Side-chain changes in a nanobody directed at a MarR family regulator

A tryptophan, the only one in the target, lay on a strand in the middle of the modelled binding site, between a helical surface and a charged loop. The target was a MarR family transcriptional regulator from Bacillota, possibly a single domain of it, and the binder was a nanobody. Every structure and every statement about binding here was computed rather than measured.

Target sequence: MGAGTSAEEFFLKSINVESIFEFVERTDYLFLYSIKECVEKSDCHEGVYLSEVAEYMKLSIPETSKMVKSLENKGYIIWKLDEKKERTYLVLTNKAIELSNCQKEKMIEAYEKIISNIQEDDLEVTRCTLRKIRQLMEEIK

Starting nanobody: EVQLVESGGGVVQPGGSLRLSCVASRIDVEYFPFAWYRQTPGNQRDWLATIFSESNIKYADSVKGRFTVSRDNAKNTVYLQMNSLRPEDTALYYCRDQDLDYWGQGTLVTVSS

Folding the sequences together gives this model.
């Protein structure tokens, strides 16, 4: 258990993930990805309510509103008002979508370059081990 | 609990000006869209304006050019500056956190000669 945790920490430190985040800072990318997932599941047809983002991310309303304000200041998200002028909701800007897509493509390129230098047998063992770990985690729940 | 308290209403002559204040408690006005509404007896509340940020404010056509919304984050207060007031602006004015759906109690504005 401790050796696995230490190996995971070493692995994450050995991969300079910050150098891959050329178009969007890592923290912002994670927030935008989560908001995009919320929009797809939202009762709001073109966007998402702040409360839905808070619930999805397991954050308090104040924490979520501060995060949203930060993203708004960067031009990644905007508030909108519904047609009846009753509720507000959040929408990702085209800027955020375009930069996130460019960032996703960069990450895929980096992943494929890494994978192409690893033997398939080693990759298959890794996939099986991760699958097993995932199954065991679900059983603990 | 979140509280919104409007003030600044009163009696004013046509063409006059008033500034309404909405002081918020237990919620920071900086992080939420806030709106002003008004209501006359027997009618539904009319939306007047929403402030999302200092650079993103929407107004109803009926008040555009006459009313201005602003806020002071240090005082946790949203303002409605009303100029060129008309008798038809007579109403009870409400402040609302338009995202979390909290309302104030309202402040009365009377425009009469």
């Amino acid at each position: 258990m401790g050796a696995g945790t230490s190996a995971e920490e070493f692995f994450l430190k050995s991969i300079n993930v910050e150098s891959i985040f050329e178009f969007v800072e890592r923290t912002d990318y994670l927030f935008l990805y989560s908001i995009k997932e919320c929009v797809e599941k939202s009762d709001c047809h073109e966007g998402v309510y702040l409360s839905e983002v808070a619930e999805y991310m397991k954050l308090s309303i104040p924490e979520t509103s501060k995060m949203v304000k930060s993203l708004e200041n960067k031009g990644y998200i905007i508030w909108k008002l519904d047609e009846k002028k009753e509720r507000t909701y959040l929408v990702l800007t085209n800027k955020a979508i375009e930069l996130s897509n460019c960032q996703k493509e960069k990450m895929i390129e980096a992943y494929e370059k890494i994978i192409s230098n690893i033997q398939e047998d080693d990759l298959e063992v890794t996939r099986c081990t991760l699958r097993k770990i995932r199954q065991l985690m679900e059983e603990i729940k | 609990e979140v509280q919104l308290v409007e003030s600044g209403g009163g009696v004013v002559q046509p063409g006059g000006s008033l500034r309404l204040s909405c002081v918020a408690s237990r919620i920071d006005v900086e992080y939420f869209p806030f709106a002003w509404y008004r209501q006359t007896p027997g009618n539904q509340r009319d939306w007047l304006a929403t402030i999302f940020s200092e650079s993103n404010i929407k107004y109803a056509d009926s008040v555009k050019g006459r009313f201005t919304v602003s806020r002071d984050n240090a005082k946790n207060t949203v303002y409605l500056q009303m100029n060129s007031l008309r008798p038809e602006d007579t109403a009870l004015y409400y402040c609302r956190d338009q995202d979390l759906d909290y309302w104030g109690q309202g402040t009365l504005v009377t425009v009469s000669s």

Residues were numbered sequentially along each chain, without an antibody numbering scheme. The nanobody's CDR1 initially reached the target's helices and the tryptophan, W79, while CDR2 lay on the strand from W79 onward and CDR3 met T88 and the loop at K85 and E86. Each mutant was made from, and compared with, the best design so far, called the reference.

1. The first mutant changed S to W at position 53, in CDR2, and D to Y at position 99, in CDR3. S53 had made no steady contact, while D99 had packed against target W79 and hydrogen-bonded to T88. Set against the reference, the mutant was predicted to be a weaker binder and was dropped. W53 reached target K69, E72 and W79, and Y99 turned toward L50, S51 and I61. The added contacts may not have repaid the loss of position 99's hold on W79 and T88.

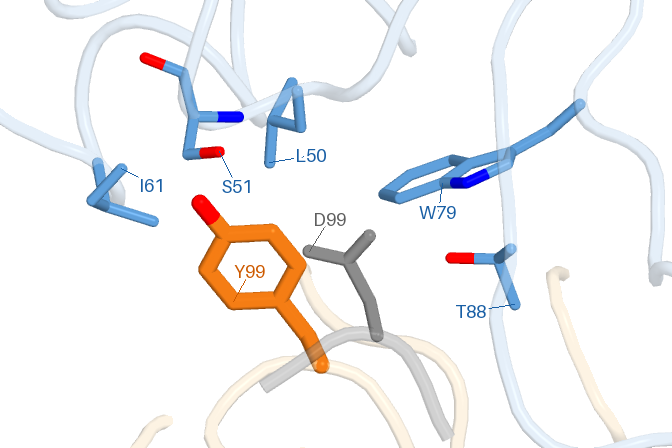
D to Y at position 99 is shown with target L50, S51, I61, W79 and T88, the old side chain in gray, the new in orange and the target residues in blue. Dashes in these pictures mark polar contacts in a single prediction; only those that persist from model to model count as bonds in the text.

2. In CDR3, Q to Y at position 98 accompanied D to H at position 99. Q98 had touched target L81 and T88 and hydrogen-bonded to the K85 backbone; D99 had met W79 and T88. In the modelled complex, this mutant bound more favorably and became the reference. Y98 kept the backbone bond and spread onto K85 and E86, while H99 packed against L50 and W79 and hydrogen-bonded to S65 and T88. Rings with polar groups plausibly suited this mixed surface, though neither change could be credited alone.

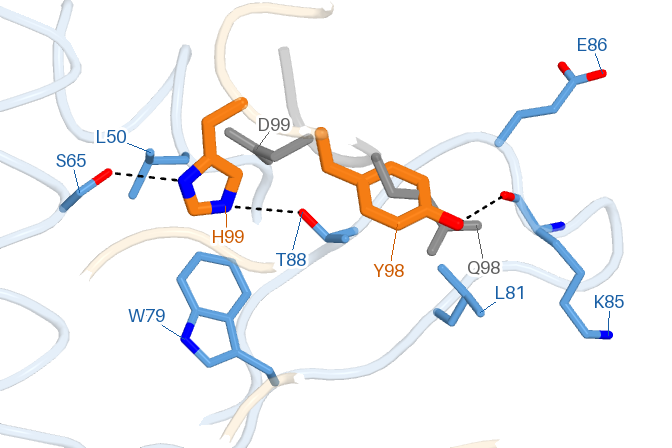
Q to Y at position 98 and D to H at position 99 appear with target L50, S65, W79, L81, K85, E86 and T88.

3. The next change was F to L at position 52, where the CDR2 ring had rested on target W79, K80, L81 and T88. The mutant was probably the stronger binder, by prediction, and became the reference. L52 kept all those partners except L81, which binder T50 took up, and binder P33 regained contact with W79. The smaller side chain may have let its neighbors settle closer.

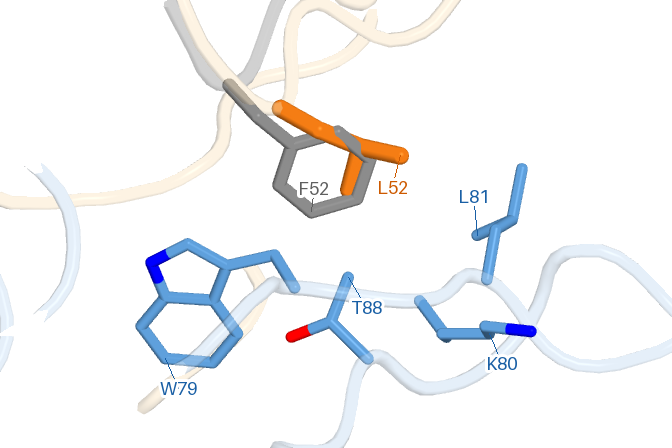
F to L at position 52 is drawn beside target W79, K80, L81 and T88.

4. Y to F at position 98 was paired with H to N at position 99. Y98 had covered target L81 and E86 through T88 and bonded to the K85 backbone; H99 had lain against L50 and W79. The changes seemed to do nothing for predicted binding and were not kept. F98 preserved the packing without the hydrogen bond, and N99 kept histidine's partners while bonding to T88, so similar coverage apparently sufficed.

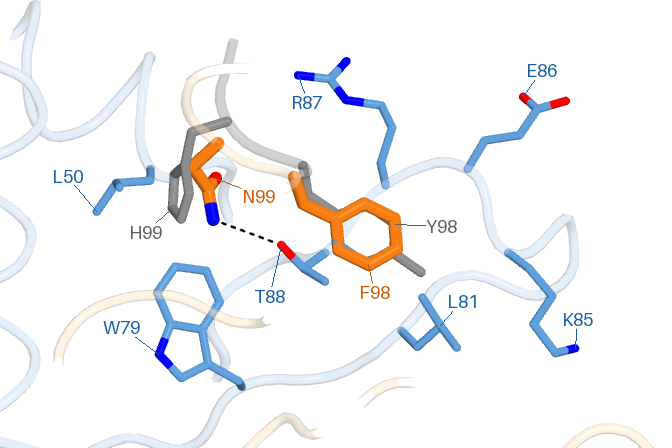
Y to F at position 98 and H to N at position 99 are shown with target L50, W79, L81 and K85 through T88.

5. This mutant combined T to D at position 50, in CDR2, with Y to K at position 98. Both original residues had touched target L81, and Y98 had also covered the loop. With these changes the complex was predicted to form far less readily, and the reference stood. The nanobody took a different pose, with D50 forming a salt bridge to target K41 and K98 one to E37. Placing charges against the nonpolar L81 may have disfavored the original site.

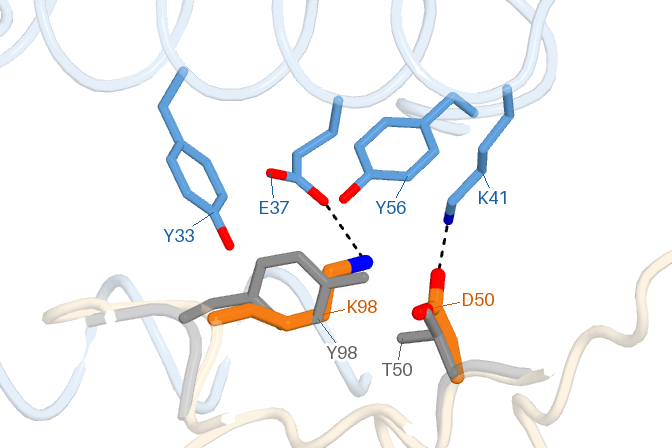
Y to K at position 98 and T to D at position 50 appear near target Y33, E37, K41 and Y56, with the old binder laid onto the new pose.

6. A single change, L to V at position 52, replaced the residue spanning target W79, K80 and T88. It appeared to hurt predicted binding greatly and was discarded. V52 reached only W79, while binder P33 lost W79 and binder W47 lost L81. Valine, shorter and branched next to the backbone, probably could not fill the space.

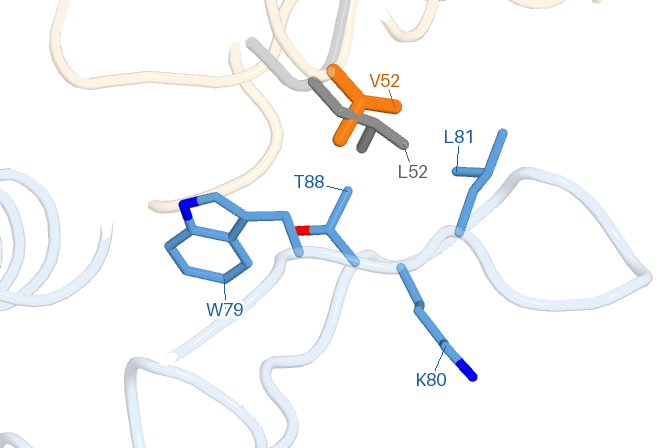
L to V at position 52 is drawn with target W79, K80, L81 and T88.

7. In CDR1, F to H at position 32 came with P to N at position 33. F32 had packed against target L50, I61 and S65, and P33 against W79 and T88. Set against the reference, the mutant was a stronger predicted binder and replaced it. H32 only grazed P62 and S65, but N33 kept proline's partners and added a hydrogen bond to T88, and binder H99 regained a bond to S65. These bonds, or a backbone freed of proline, may have outweighed the lost packing.

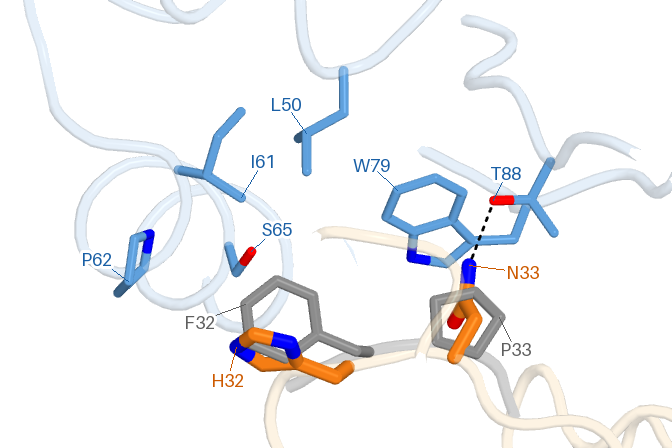
P to N at position 33 and F to H at position 32 are shown with target L50, I61, P62, S65, W79 and T88.

8. E to T at position 30 altered a CDR1 residue that had just brushed target K69. In the model, the mutant bound as favorably as the reference, which was retained. T30 was equally marginal, suggesting that the glutamate's charge had contributed little.

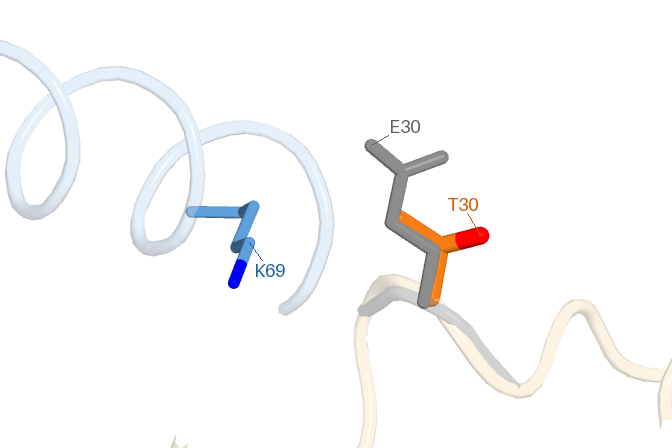
E to T at position 30 appears beside target K69.

9. N to I at position 33 replaced the amide that had touched target W79 and bonded to T88. This was probably an equally good binder, as computed, and was not adopted. I33 packed against both residues without a hydrogen bond, so nonpolar contact could apparently substitute for it.

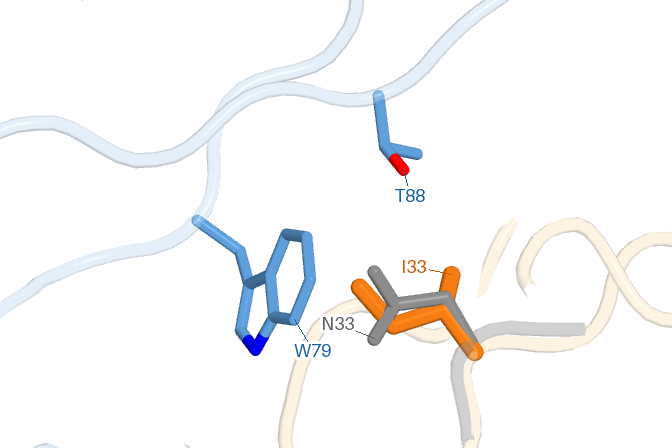
N to I at position 33 is drawn with target W79 and T88.

10. Y to F at position 98 was then made alone, at the ring that had covered target L81 and the loop and bonded to the K85 backbone. The change seemed to leave predicted binding unaltered, and tyrosine stayed. F98 lost that bond and the L81 contact but still covered E86, R87 and T88, implying that the hydroxyl was dispensable.

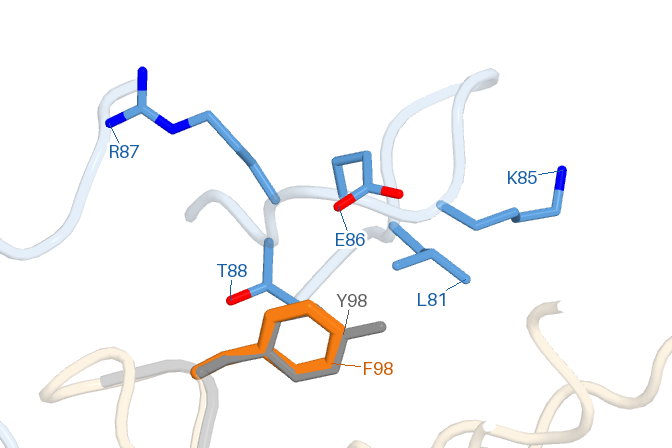
Y to F at position 98 is shown with target L81 and K85 through T88.

11. E to D at position 30 was combined with T to A at position 50. E30 had skimmed target K69, and T50 had leaned on L81. The modelled complex formed about as readily, leaving the reference in place. D30 made a salt bridge with K69, while A50 hardly reached L81. Either both effects were small or they cancelled.

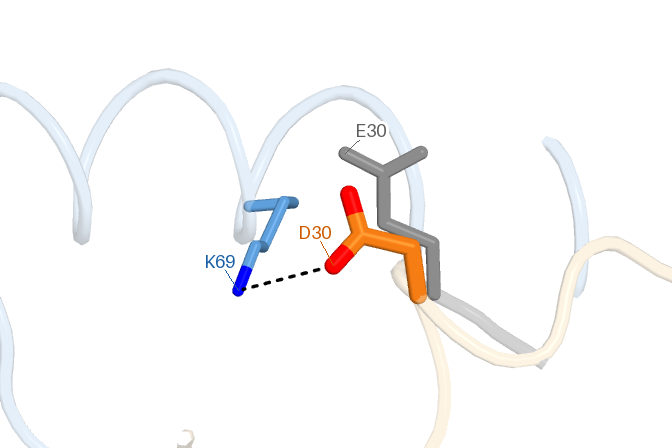
E to D at position 30 appears with target K69.

12. L to I at position 52 accompanied Y to R at position 98. L52 had spanned target W79, K80 and T88, and Y98 had covered L81 and the loop. The pair appeared to hurt predicted binding severely and was dropped. The pose shifted: I52 had no steady contact, R98 held T88 only through backbone hydrogen bonds, and binder N33 left W79 and T88. Isoleucine shares valine's early branching, and arginine brought positive charge toward target K85 and R87; either could have been responsible.

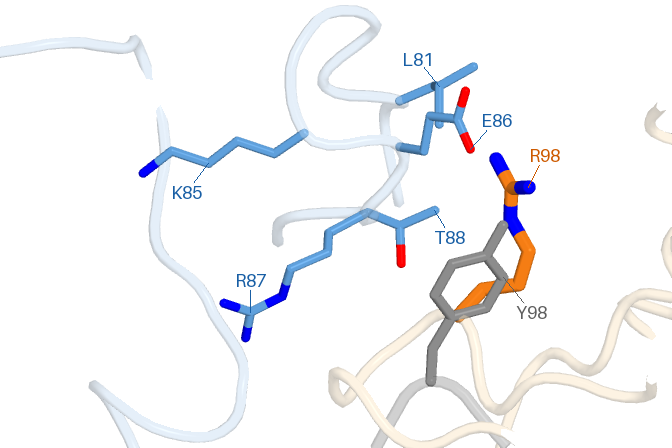
Y to R at position 98 is drawn with target L81 and K85 through T88.

13. H to Q at position 32 changed a residue lying loosely against target P62 and S65. Set against the reference, the mutant was an equivalent predicted binder and was not carried forward. Q32 grazed only S65, consistent with a position that now bore little of the interface.

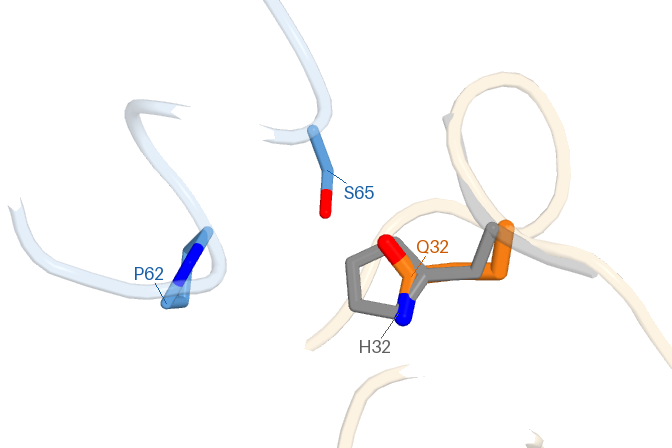
H to Q at position 32 is shown near target P62 and S65.

14. N to P at position 33 and H to D at position 99 restored two starting residues. N33 had bonded to target T88, and H99 had packed against L50, S65 and W79 and bonded to S65. In the modelled complex, the mutant bound far less favorably, so the reference remained. Most packing survived, but both hydrogen bonds vanished. Since I33 had managed without its bond, the likelier costs were proline's rigidity or an unpaired charge against L50 and W79.

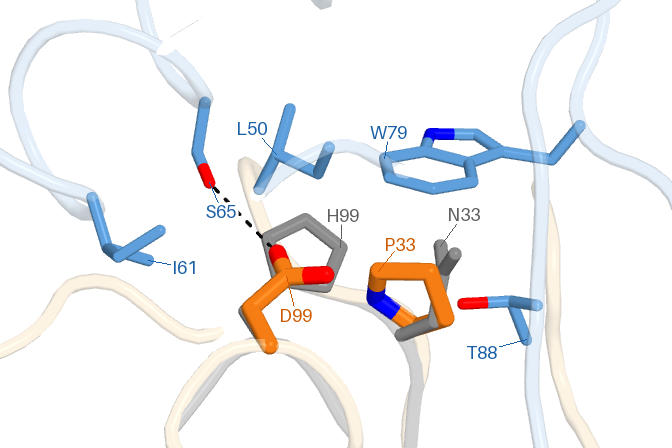
H to D at position 99 and N to P at position 33 appear with target L50, I61, S65, W79 and T88.

15. Y to H at position 98 put a smaller ring where tyrosine had met target L81 and K85 through T88. The prediction was of a probably equal binder, and the reference was unchanged. H98 touched only T88, and the contacts did not explain why so much could be lost without penalty.

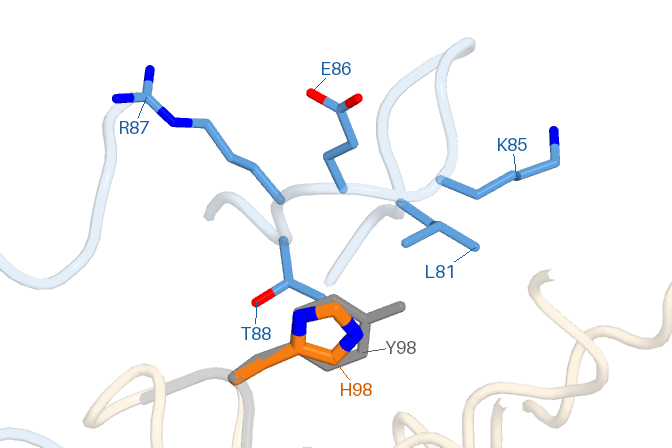
Y to H at position 98 is drawn with target L81 and K85 through T88.

16. N to H at position 33 was paired with Y to L at position 98. N33 had met target W79 and T88, and Y98 had covered L81 and the loop. The changes seemed to hurt predicted binding considerably and were discarded. H33 reproduced asparagine's contacts, L98 kept only T88, and CDR2 lost its packing on K80 and its bond to the W79 backbone. H98 had been tolerated with similarly little contact, so the cause may have been the missing ring at 98 or crowding by H33.

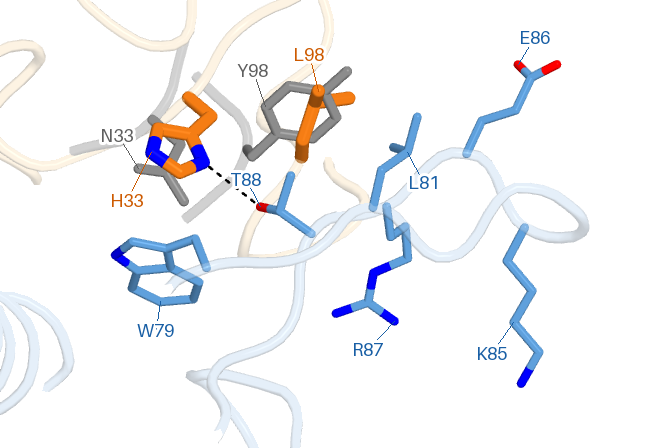
Y to L at position 98 and N to H at position 33 are shown with target W79, L81 and K85 through T88.

17. In CDR3, R to L at position 96 came with L to F at position 100. R96 had hydrogen-bonded to the backbone of target E86, and L100 had touched I61. The complex was computed to form as readily as before, and neither change was kept. L96 made no steady contact, whereas F100 reached both I61 and P62. The arginine's bond was apparently expendable, or offset by the added packing.

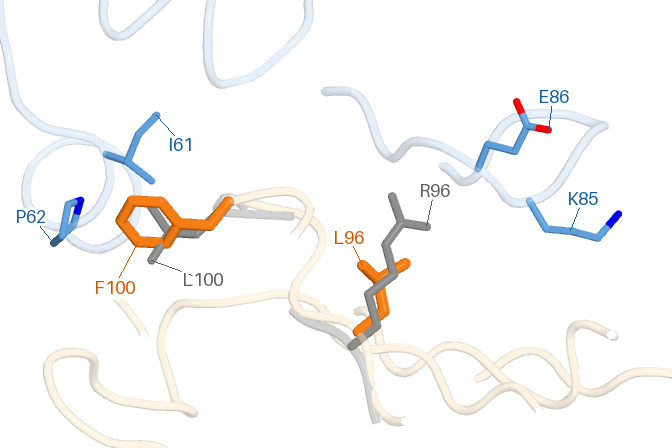
L to F at position 100 and R to L at position 96 appear with target I61, P62, K85 and E86.

18. N to V at position 33 was combined with R to Y at position 96. N33 had packed against target W79 and bonded to T88, and R96 had bonded to the E86 backbone. The pair seemed not to matter for predicted binding, and the reference held. V33 still touched W79 and T88, while Y96 scarcely met E86, again suggesting that neither hydrogen bond was essential.

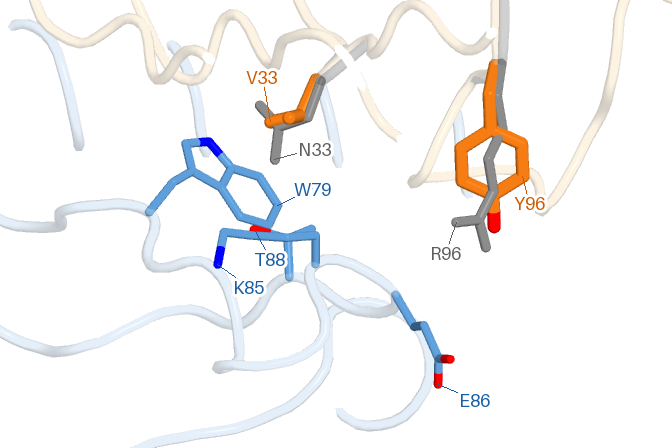
N to V at position 33 and R to Y at position 96 are drawn with target W79, K85, E86 and T88.

The best design overall was mutant 7, which carried H32, N33, L52, Y98 and H99 in place of the starting residues. It was predicted to bind far better than the starting nanobody, and its interface was modelled with confidence.

Final nanobody: EVQLVESGGGVVQPGGSLRLSCVASRIDVEYHNFAWYRQTPGNQRDWLATILSESNIKYADSVKGRFTVSRDNAKNTVYLQMNSLRPEDTALYYCRDYHLDYWGQGTLVTVSS

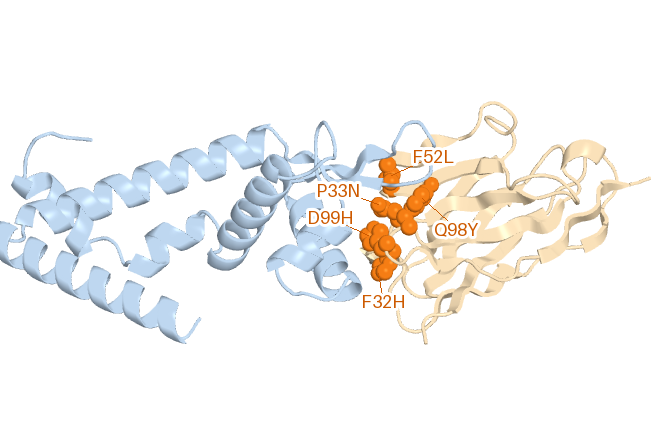
The whole final complex is shown with the target in pale blue, the binder in pale orange and the side chains that differ from the start as orange spheres.

The predictions favored a binder that covered target W79, L81, T88 and the adjoining loop, chiefly through its positions 33, 52, 98 and 99. Position 52 did best with leucine, ahead of phenylalanine and far ahead of valine. Position 98 accepted a flat ring, whether tyrosine, phenylalanine or histidine. Position 33 suited a modest side chain such as asparagine, isoleucine or valine, and position 99 suited histidine or asparagine, polar residues able to pack against target L50 and W79. Positions 30, 32, 96 and 100 tolerated the alternatives tested in the final design.

The clearest thing to avoid, by prediction, was early branching at position 52. Lysine, arginine or leucine at 98, aspartate at 50, proline or histidine at 33, aspartate or tyrosine at 99 and tryptophan at 53 also warranted caution, although each was disfavored only in combination with another change. Overall, the models favored a close fit around the target's strands over extra contacts at the edge of the site.